# Mutating a nanobody against GlcG

The target is the GlcG protein from Gammaproteobacteria: MSELTLEQANKLISKTLQTAREKEMPPIAVAVLDTGAHLKAFQREDGVSFMRVHIAQAKAWGALGMATDSSAIADRYAQDDLQRGFVNALNAMTGGQLIPLPGGVLVRNSDGLVIGAVGAAGGLSNEDEECVFAAIESLGLHR

The starting nanobody, numbered sequentially like the target, is: DVQLQASGGGSVQAGGSLRLSCVASQNLDDFHRMGWYRQVPGSQRERVALIYSDYINYAGSVEGRFTISRDNAKNSIYLQMNNLKPEDSAVYYCRAKTQNTYWGQGTQVTVSS

Structure prediction before any mutation:
């Protein structure tokens, strides 16, 4: 399997949203991108701000673009002035498509091949990420 | 550990108001979820109002009548309850949550018709 199917993408979204409700989080938006960083599926809960639509997609986009979860991009951003400048330069070069906060997660098959990414936004960033982790695990997919 | 002290309950006529207070023994900055819950005998505790970081959510039955607020300087959260109805009668509990959940002792609210 080299790409997420639409069925898998919709299940990833559904499980991410379910976990967010169990955690009593604010409304969230969830995006699934294919390996080309094209939108595969998207849902937002009622009441989520329009900005989180863009943030969810950007977290997943940045993860695919840097080949690492957006939490690792956030760690780079926090590391020192050189890394912060680097991430800012990358964001400028890509036209503002990168959000260096947790919640964008690469999805892998059992062979470790990246098959897509999921991004979530609306709660605290680490909890957005936890919801995505739970969804990936629930489908037997890998991080 | 973390202690939560709730106060401000009492008896009031329908249409009246009460203000509940909950004081934490520690700085509230570490608690991302705080709120008020209520319980009538024989029922499960139900959410009344929740603060999650900067997000506030109310149960539908109290929206527009109750207001939750937070004062970090006093390590306190409050519940202003206006236009009280007999069905609001319950024991009210404050809650704070990080990875662990901490409950205050209850304060009784009784609304007579």
């Amino acid at each position: 399997m080299s790409e997420l199917t639409l069925e898998q993408a919709n299940k990833l979204i559904s499980k991410t949203l379910q976990t967010a409700r169990e955690k009593e989080m604010p409304p969230i938006a969830v995006a699934v991108l294919d390996t080309g960083a094209h939108l595969k599926a998207f849902q937002r809960e009622d009441g989520v701000s329009f900005m989180r639509v863009h943030i969810a997609q950007a977290k997943a986009w940045g993860a695919l673009g840097m080949a690492t979860d957006s939490s690792a991009i956030a760690d780079r951003y926090a590391q020192d002035d050189l890394q912060r400048g680097f991430v800012n330069a990358l964001n400028a070069m890509t036209g503002g498509q990168l959000i260096p906060l947790p919640g964008g997660v690469l999805v892998r098959n059992s062979d470790g091949l990246v098959i897509g990414a999921v991004g979530a936004a609306g709660g605290l960033s680490n909890e957005d990420e936890e919801c995505v982790f739970a969804a990936i695990e629930s489908l037997g997919l890998h991080r | 550990d973390v202690q939560l002290q709730a106060s401000g309950g009492g008896s009031v006529q329908a249409g009246g108001s009460l203000r509940l207070s909950c004081v934490a023994s520690q700085n509230l900055d570490d608690f991302h979820r705080m709120g008020w819950y209520r319980q009538v005998p024989g029922s499960q505790r139900e959410r009344v109002a929740l603060i999650y970081s900067d997000y506030i959510n109310y149960a539908g039955s109290v929206e527009g009548r109750f207001t939750i607020s937070r004062d970090n300087a006093k390590n306190s959260i409050y519940l202003q309850m206006n236009n009280l109805k007999p069905e609001d009668s319950a024991v009210y509990y404050c809650r704070a949550k990080t990875q662990n959940t901490y409950w205050g002792q209850g304060t009784q609210v009784t609304v007579s018709s």

Every structure and outcome here is a prediction, and none comes from measurement.

## CDR2 and CDR1 at the target's E127

The first trial changes the binder's Y to K at position 52, in CDR2. Y52 lies against target M25, P26, G123, L124 and E127, and hydrogen-bonds to E127 and the L124 backbone. Predicted binding is greatly reduced, and no reliable pose emerges. Lysine could pair with E127, but probably cannot replace the ring's broad surface.

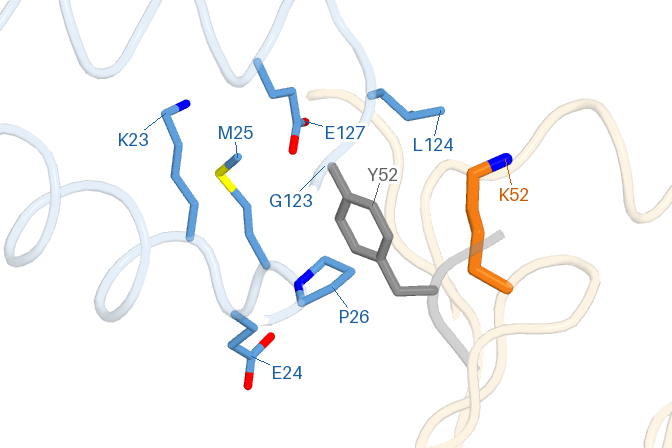
Y to K at position 52, overlaid on the earlier pose near target M25, P26, L124 and E127, with the old side chain gray, the new one orange and the target blue. Here and below, any dashes link polar atoms that lie close in one sampled model; the discussion ignores those that don't recur across predictions.

Next comes R to Y at position 33, in CDR1. R33 forms a salt bridge with target E127 and a hydrogen bond to the target's K23 backbone. The variant's predicted binding is much weaker. Its placement is uncertain, plausibly because neutral tyrosine leaves E127 without its positive partner.

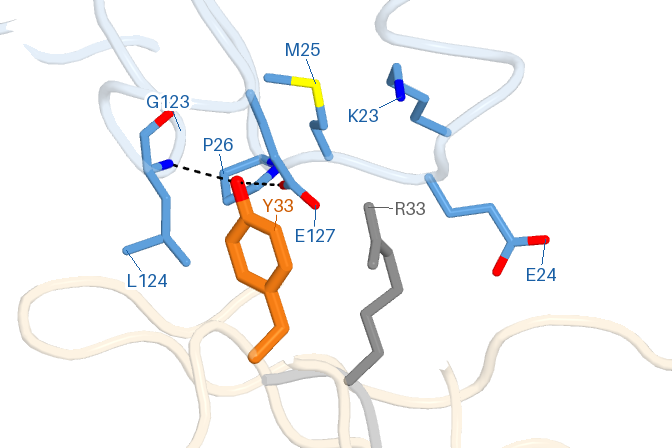
R to Y at position 33, near target K23, E24 and E127.

The same two contacts are at stake in R to K at position 33. Predicted binding is improved, and K33 enters the running best. Lysine keeps both interactions, and the binder's H32 gains a hydrogen bond to target E127, which may explain the benefit.

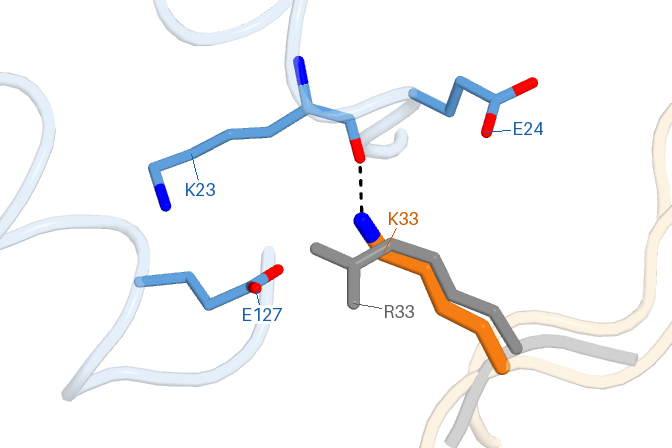
R to K at position 33, with target K23, E24 and E127.

One trial combines H to T at position 32, K to R at position 33 and K to R at position 97. H32 touches target L124 and E127, K33 holds target K23 and E127, and K97, in CDR3, has no lasting contact. Together they leave predicted binding far weaker, without a dependable pose. The lost histidine hydrogen bond may matter, but no single mutation can be blamed.

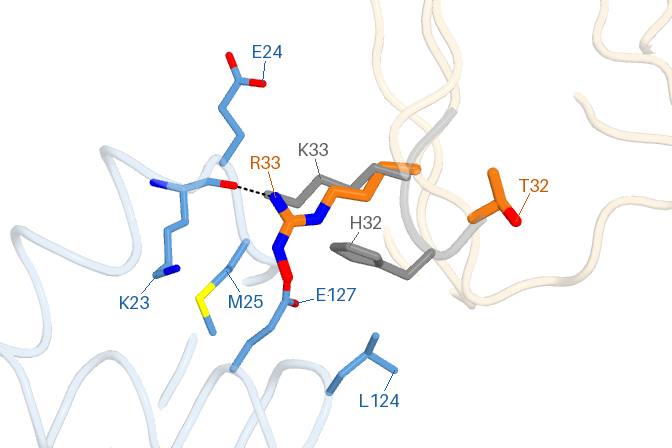
K to R at position 33 and H to T at position 32, near target K23, L124 and E127.

## The rim around the target's P26 and L124

Back in CDR2, the mutation is Y to W at position 55, where tyrosine rests on target P26 and P27. Predicted binding becomes stronger, so W55 joins K33 in the running best. Tryptophan keeps both prolines and also reaches target M25. Aromatic faces sit well on proline rings, and the larger ring system probably buries more of this nonpolar loop.

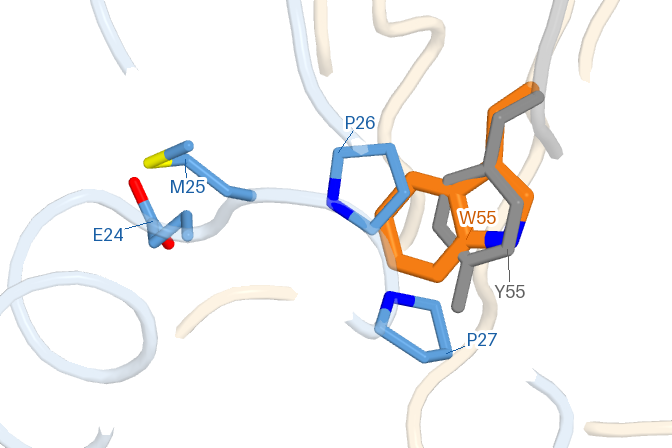
Y to W at position 55, with target M25, P26 and P27.

The following trial makes H to T at position 32, K to R at position 97 and T to D at position 98. Of these, only H32 steadily touches the target, at L124 and E127. Predicted binding is essentially unchanged, and the running best stays. T32 still meets L124 but lacks the bond to E127, while R97 and D98 remain unengaged. That hydrogen bond seems dispensable in this combination.

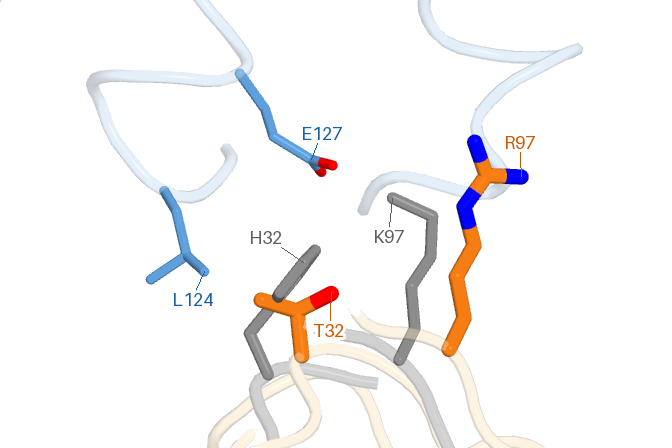
H to T at position 32 and K to R at position 97, with target L124 and E127.

## Around the target's E24

The binder's L50, in CDR2, leans on target E24, and the mutation here is L to N at position 50. A large reduction in predicted binding follows, with no trustworthy pose. Leucine may shelter the nonpolar stem of the glutamate or support the binder's own loop, jobs that polar asparagine would do poorly.

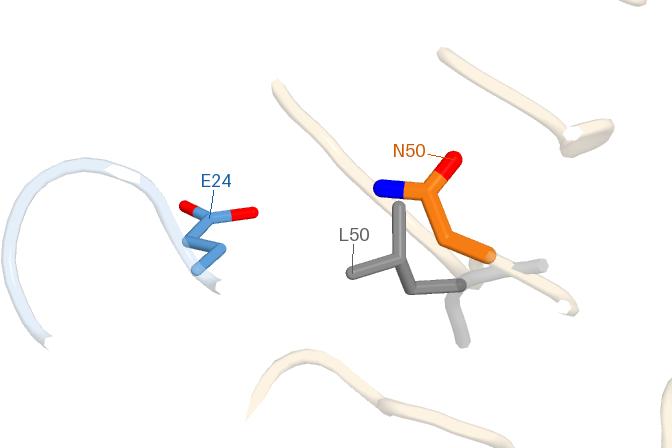
L to N at position 50, beside target E24.

In CDR3, R to Y at position 95 replaces an arginine that forms a salt bridge with target E24. Predicted binding is sharply reduced. The complex cannot be modelled with confidence, and the likely cause is the missing positive charge beside E24.

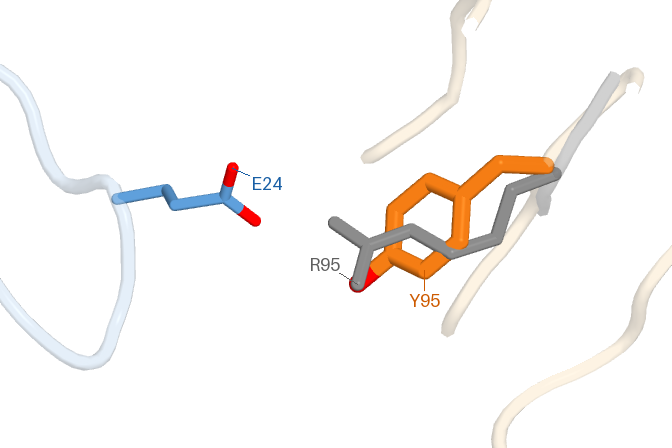
R to Y at position 95, overlaid on the earlier pose beside target E24.

## Between the target's two loops

Y52 spans the target's M25–P26 and G123–L124 loops and bonds to its E127. With Y to V at position 52, predicted binding is weaker. Valine touches only P26, and the binder's H32 also loses its bond to E127. A short nonpolar side chain apparently keeps a foothold on one loop without reaching the other.

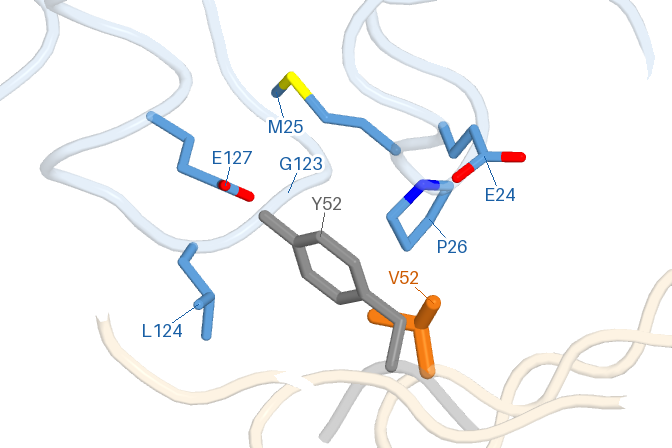
Y to V at position 52, with target M25, P26, L124 and E127.

Y to N at position 52 puts a small amide in place of that spanning ring. This time predicted binding is much reduced. N52 makes just a hydrogen bond to the target's E24 backbone, and H32 again lets go of E127. One new polar contact seems poor compensation for the lost packing.

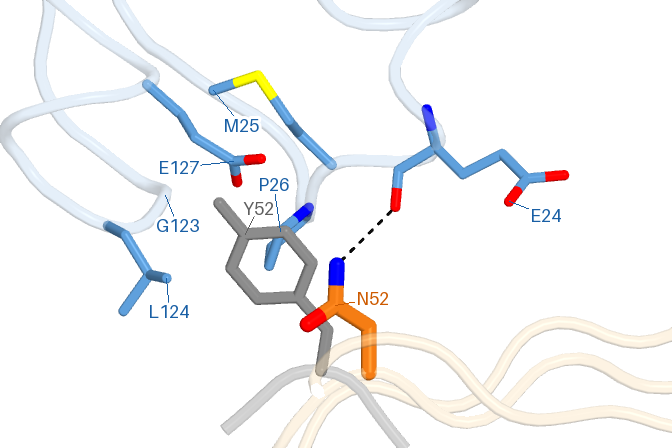
Y to N at position 52, with target E24, P26, L124 and E127.

Y to S at position 52 retains a hydroxyl, the group tyrosine uses for its bonds to target L124 and E127. Predicted binding is far weaker, and the pose is unresolved. Without the ring to carry it outward, the hydroxyl presumably falls short of those partners.

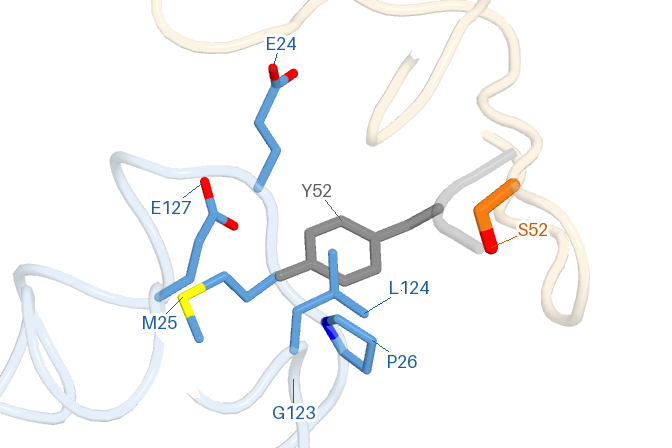
Y to S at position 52, overlaid on the earlier pose near target P26, L124 and E127.

## CDR1 beside the target's K23 and E127

The next mutation is K to Y at position 33, removing the lysine that links the target's K23 backbone and E127. Predicted binding is strongly reduced, and no convincing pose is found. Tyrosine has now fared badly against both arginine and lysine, suggesting that this site needs positive charge.

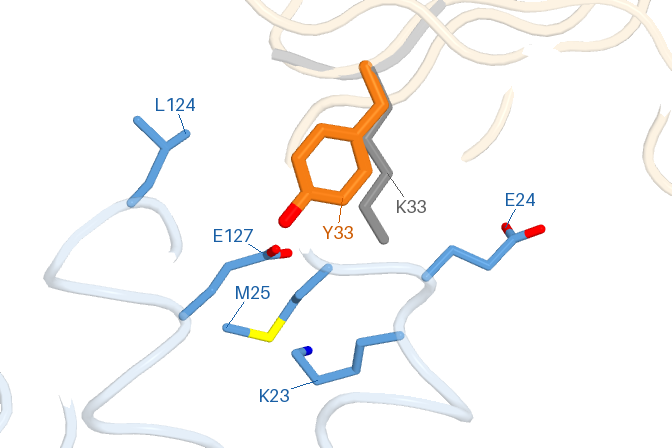
K to Y at position 33, overlaid on the earlier pose near target K23 and E127.

Three CDR1 mutations arrive together: H to T at position 32, K to R at position 33 and M to L at position 34. H32 contacts target L124 and E127, K33 contacts target K23 and E127, and M34 has no persistent partner on the target. Predicted binding is improved, and all three pass into the running best alongside W55.

T32 keeps only the L124 contact, R33 makes the same bonds as lysine, and L34 stays out of contact. These contacts do not explain the gain. L34 might settle the loop from within, but it is never tested alone. T32 and R33 were also in an earlier, much weaker combination, so their effect seems to depend on the surrounding sequence.

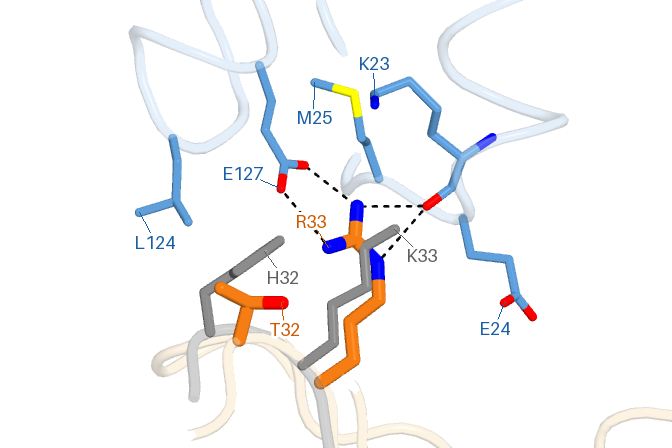
K to R at position 33 and H to T at position 32, with target K23, L124 and E127.

## Across the target's E24 and E127

This trial joins R to L at position 33, L to E at position 50 and Y to F at position 52. R33 and Y52 both bond to target E127, among their other contacts, while L50 now only grazes target E24. The result is much weaker predicted binding, in a shifted pose.

L33 merely brushes E24, E50 brings a negative charge close to it, and F52 lies on target M25, P26 and P27 without hydrogen bonds. The binder's Y37 and R47, both in the framework, lose a hydrogen bond and a salt bridge to E24, respectively. T32 picks up target P26, and W55 trades target M25 for D46 and G47. Charge repulsion and the lost bonds to E127 probably both contribute.

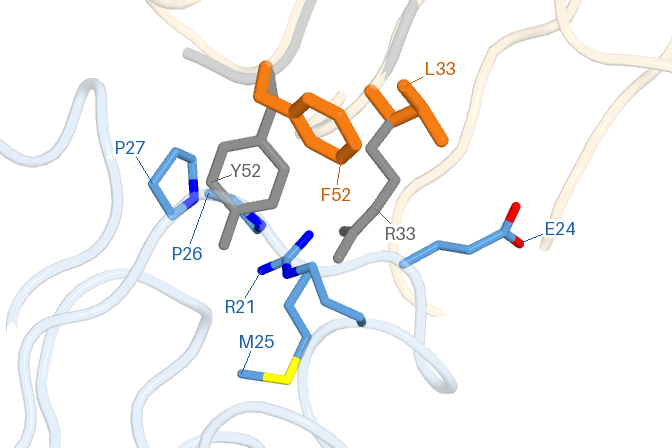
Y to F at position 52 and R to L at position 33, with the old binder overlaid on the new pose near target E24, M25, P26 and P27.

Another set is T to N at position 32, R to G at position 33 and R to M at position 95. T32 rests on target L124, and the arginines pair with target E127 and E24, respectively. Predicted binding is greatly reduced, with no settled pose. Removing two salt bridges is a likely reason, though the effects cannot be separated.

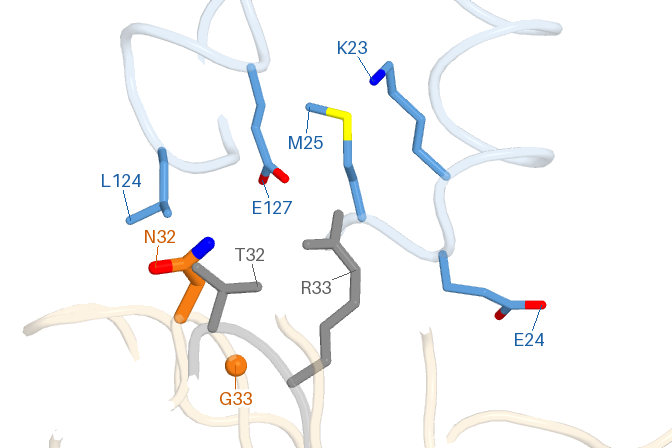
R to G at position 33 and T to N at position 32, near target K23, L124 and E127.

R to K at position 95 swaps the cation facing target E24. Predicted binding stays about the same, and the running best keeps R95. Lysine preserves the salt bridge, so charge appears to matter more here than arginine's particular shape.

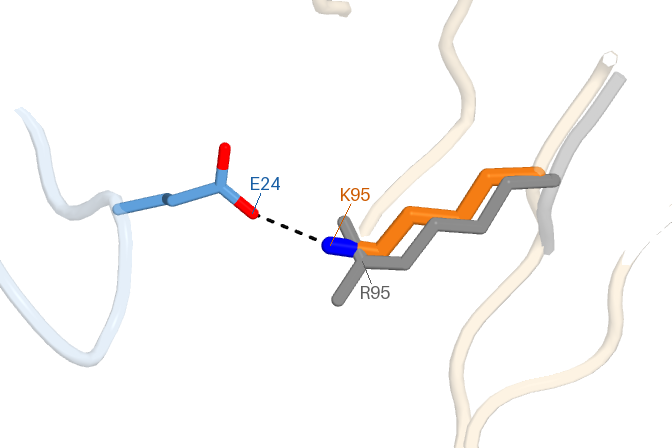
R to K at position 95, beside target E24.

Y to H at position 52 places a smaller, more polar ring where tyrosine bridges the two target loops. Predicted binding is much weaker, and the binder cannot be placed reliably. Histidine probably lacks the reach to cover both loops and bond to target E127.

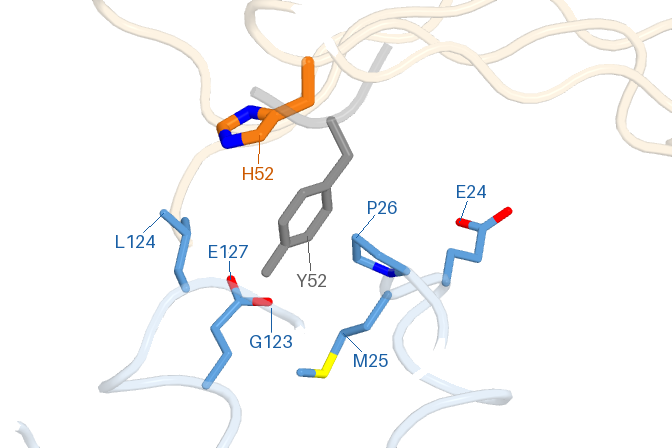
Y to H at position 52, overlaid on the earlier pose near target P26, L124 and E127.

A further trial brings L to V at position 50, Y to R at position 52 and R to E at position 95. L50 lightly touches target E24, Y52 spans the loops, and R95 pairs with E24. Predicted binding is severely reduced, and no credible pose remains. Losing the ring and reversing the charge beside E24 could each be responsible.

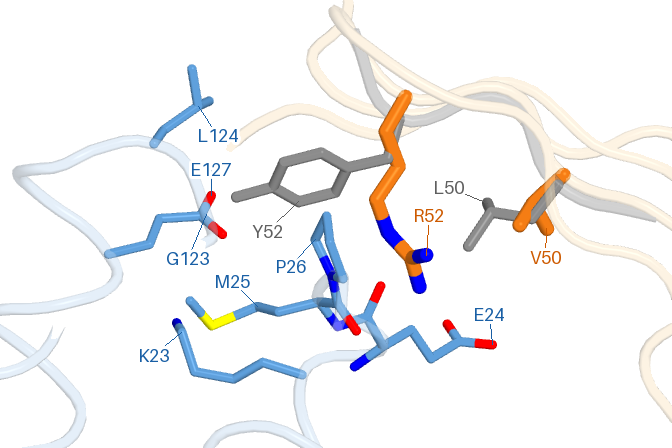
Y to R at position 52 and L to V at position 50, overlaid on the earlier pose near target E24, P26, L124 and E127.

## The whole interface

The best design overall is: DVQLQASGGGSVQAGGSLRLSCVASQNLDDFTRLGWYRQVPGSQRERVALIYSDWINYAGSVEGRFTISRDNAKNSIYLQMNNLKPEDSAVYYCRAKTQNTYWGQGTQVTVSS

It differs from the start by H to T at position 32, M to L at position 34 and Y to W at position 55, with position 33 back to arginine. Its predicted binding is far stronger than the starting design's, although the modelled interface carries only moderate confidence.

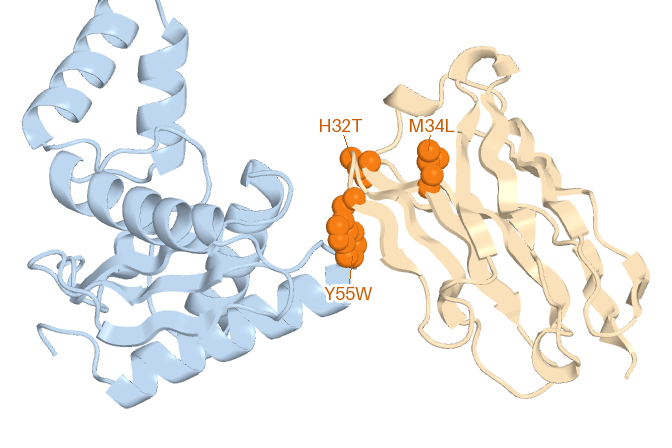
The final complex, with the target pale blue, the binder pale orange and the side chains that differ from the start as orange spheres.

The predictions favor a binder that covers the target's two loops with aromatic rings and meets its two glutamates with positive charges. Tyrosine at position 52 is central, supplying both packing and hydrogen bonds, and every replacement tried weakens predicted binding. Tryptophan at position 55 suits the target's M25, P26 and P27.

Arginine or lysine is favored at position 33, facing target E127, and at position 95, facing target E24, where the binder's Y37 and R47 add support. Leucine is preferred at position 50. Threonine at 32 and leucine at 34 have support only in combination. The predictions argue against shrinking Y52, making position 50 polar, removing either positive charge, or placing an acidic side chain near the target's E24.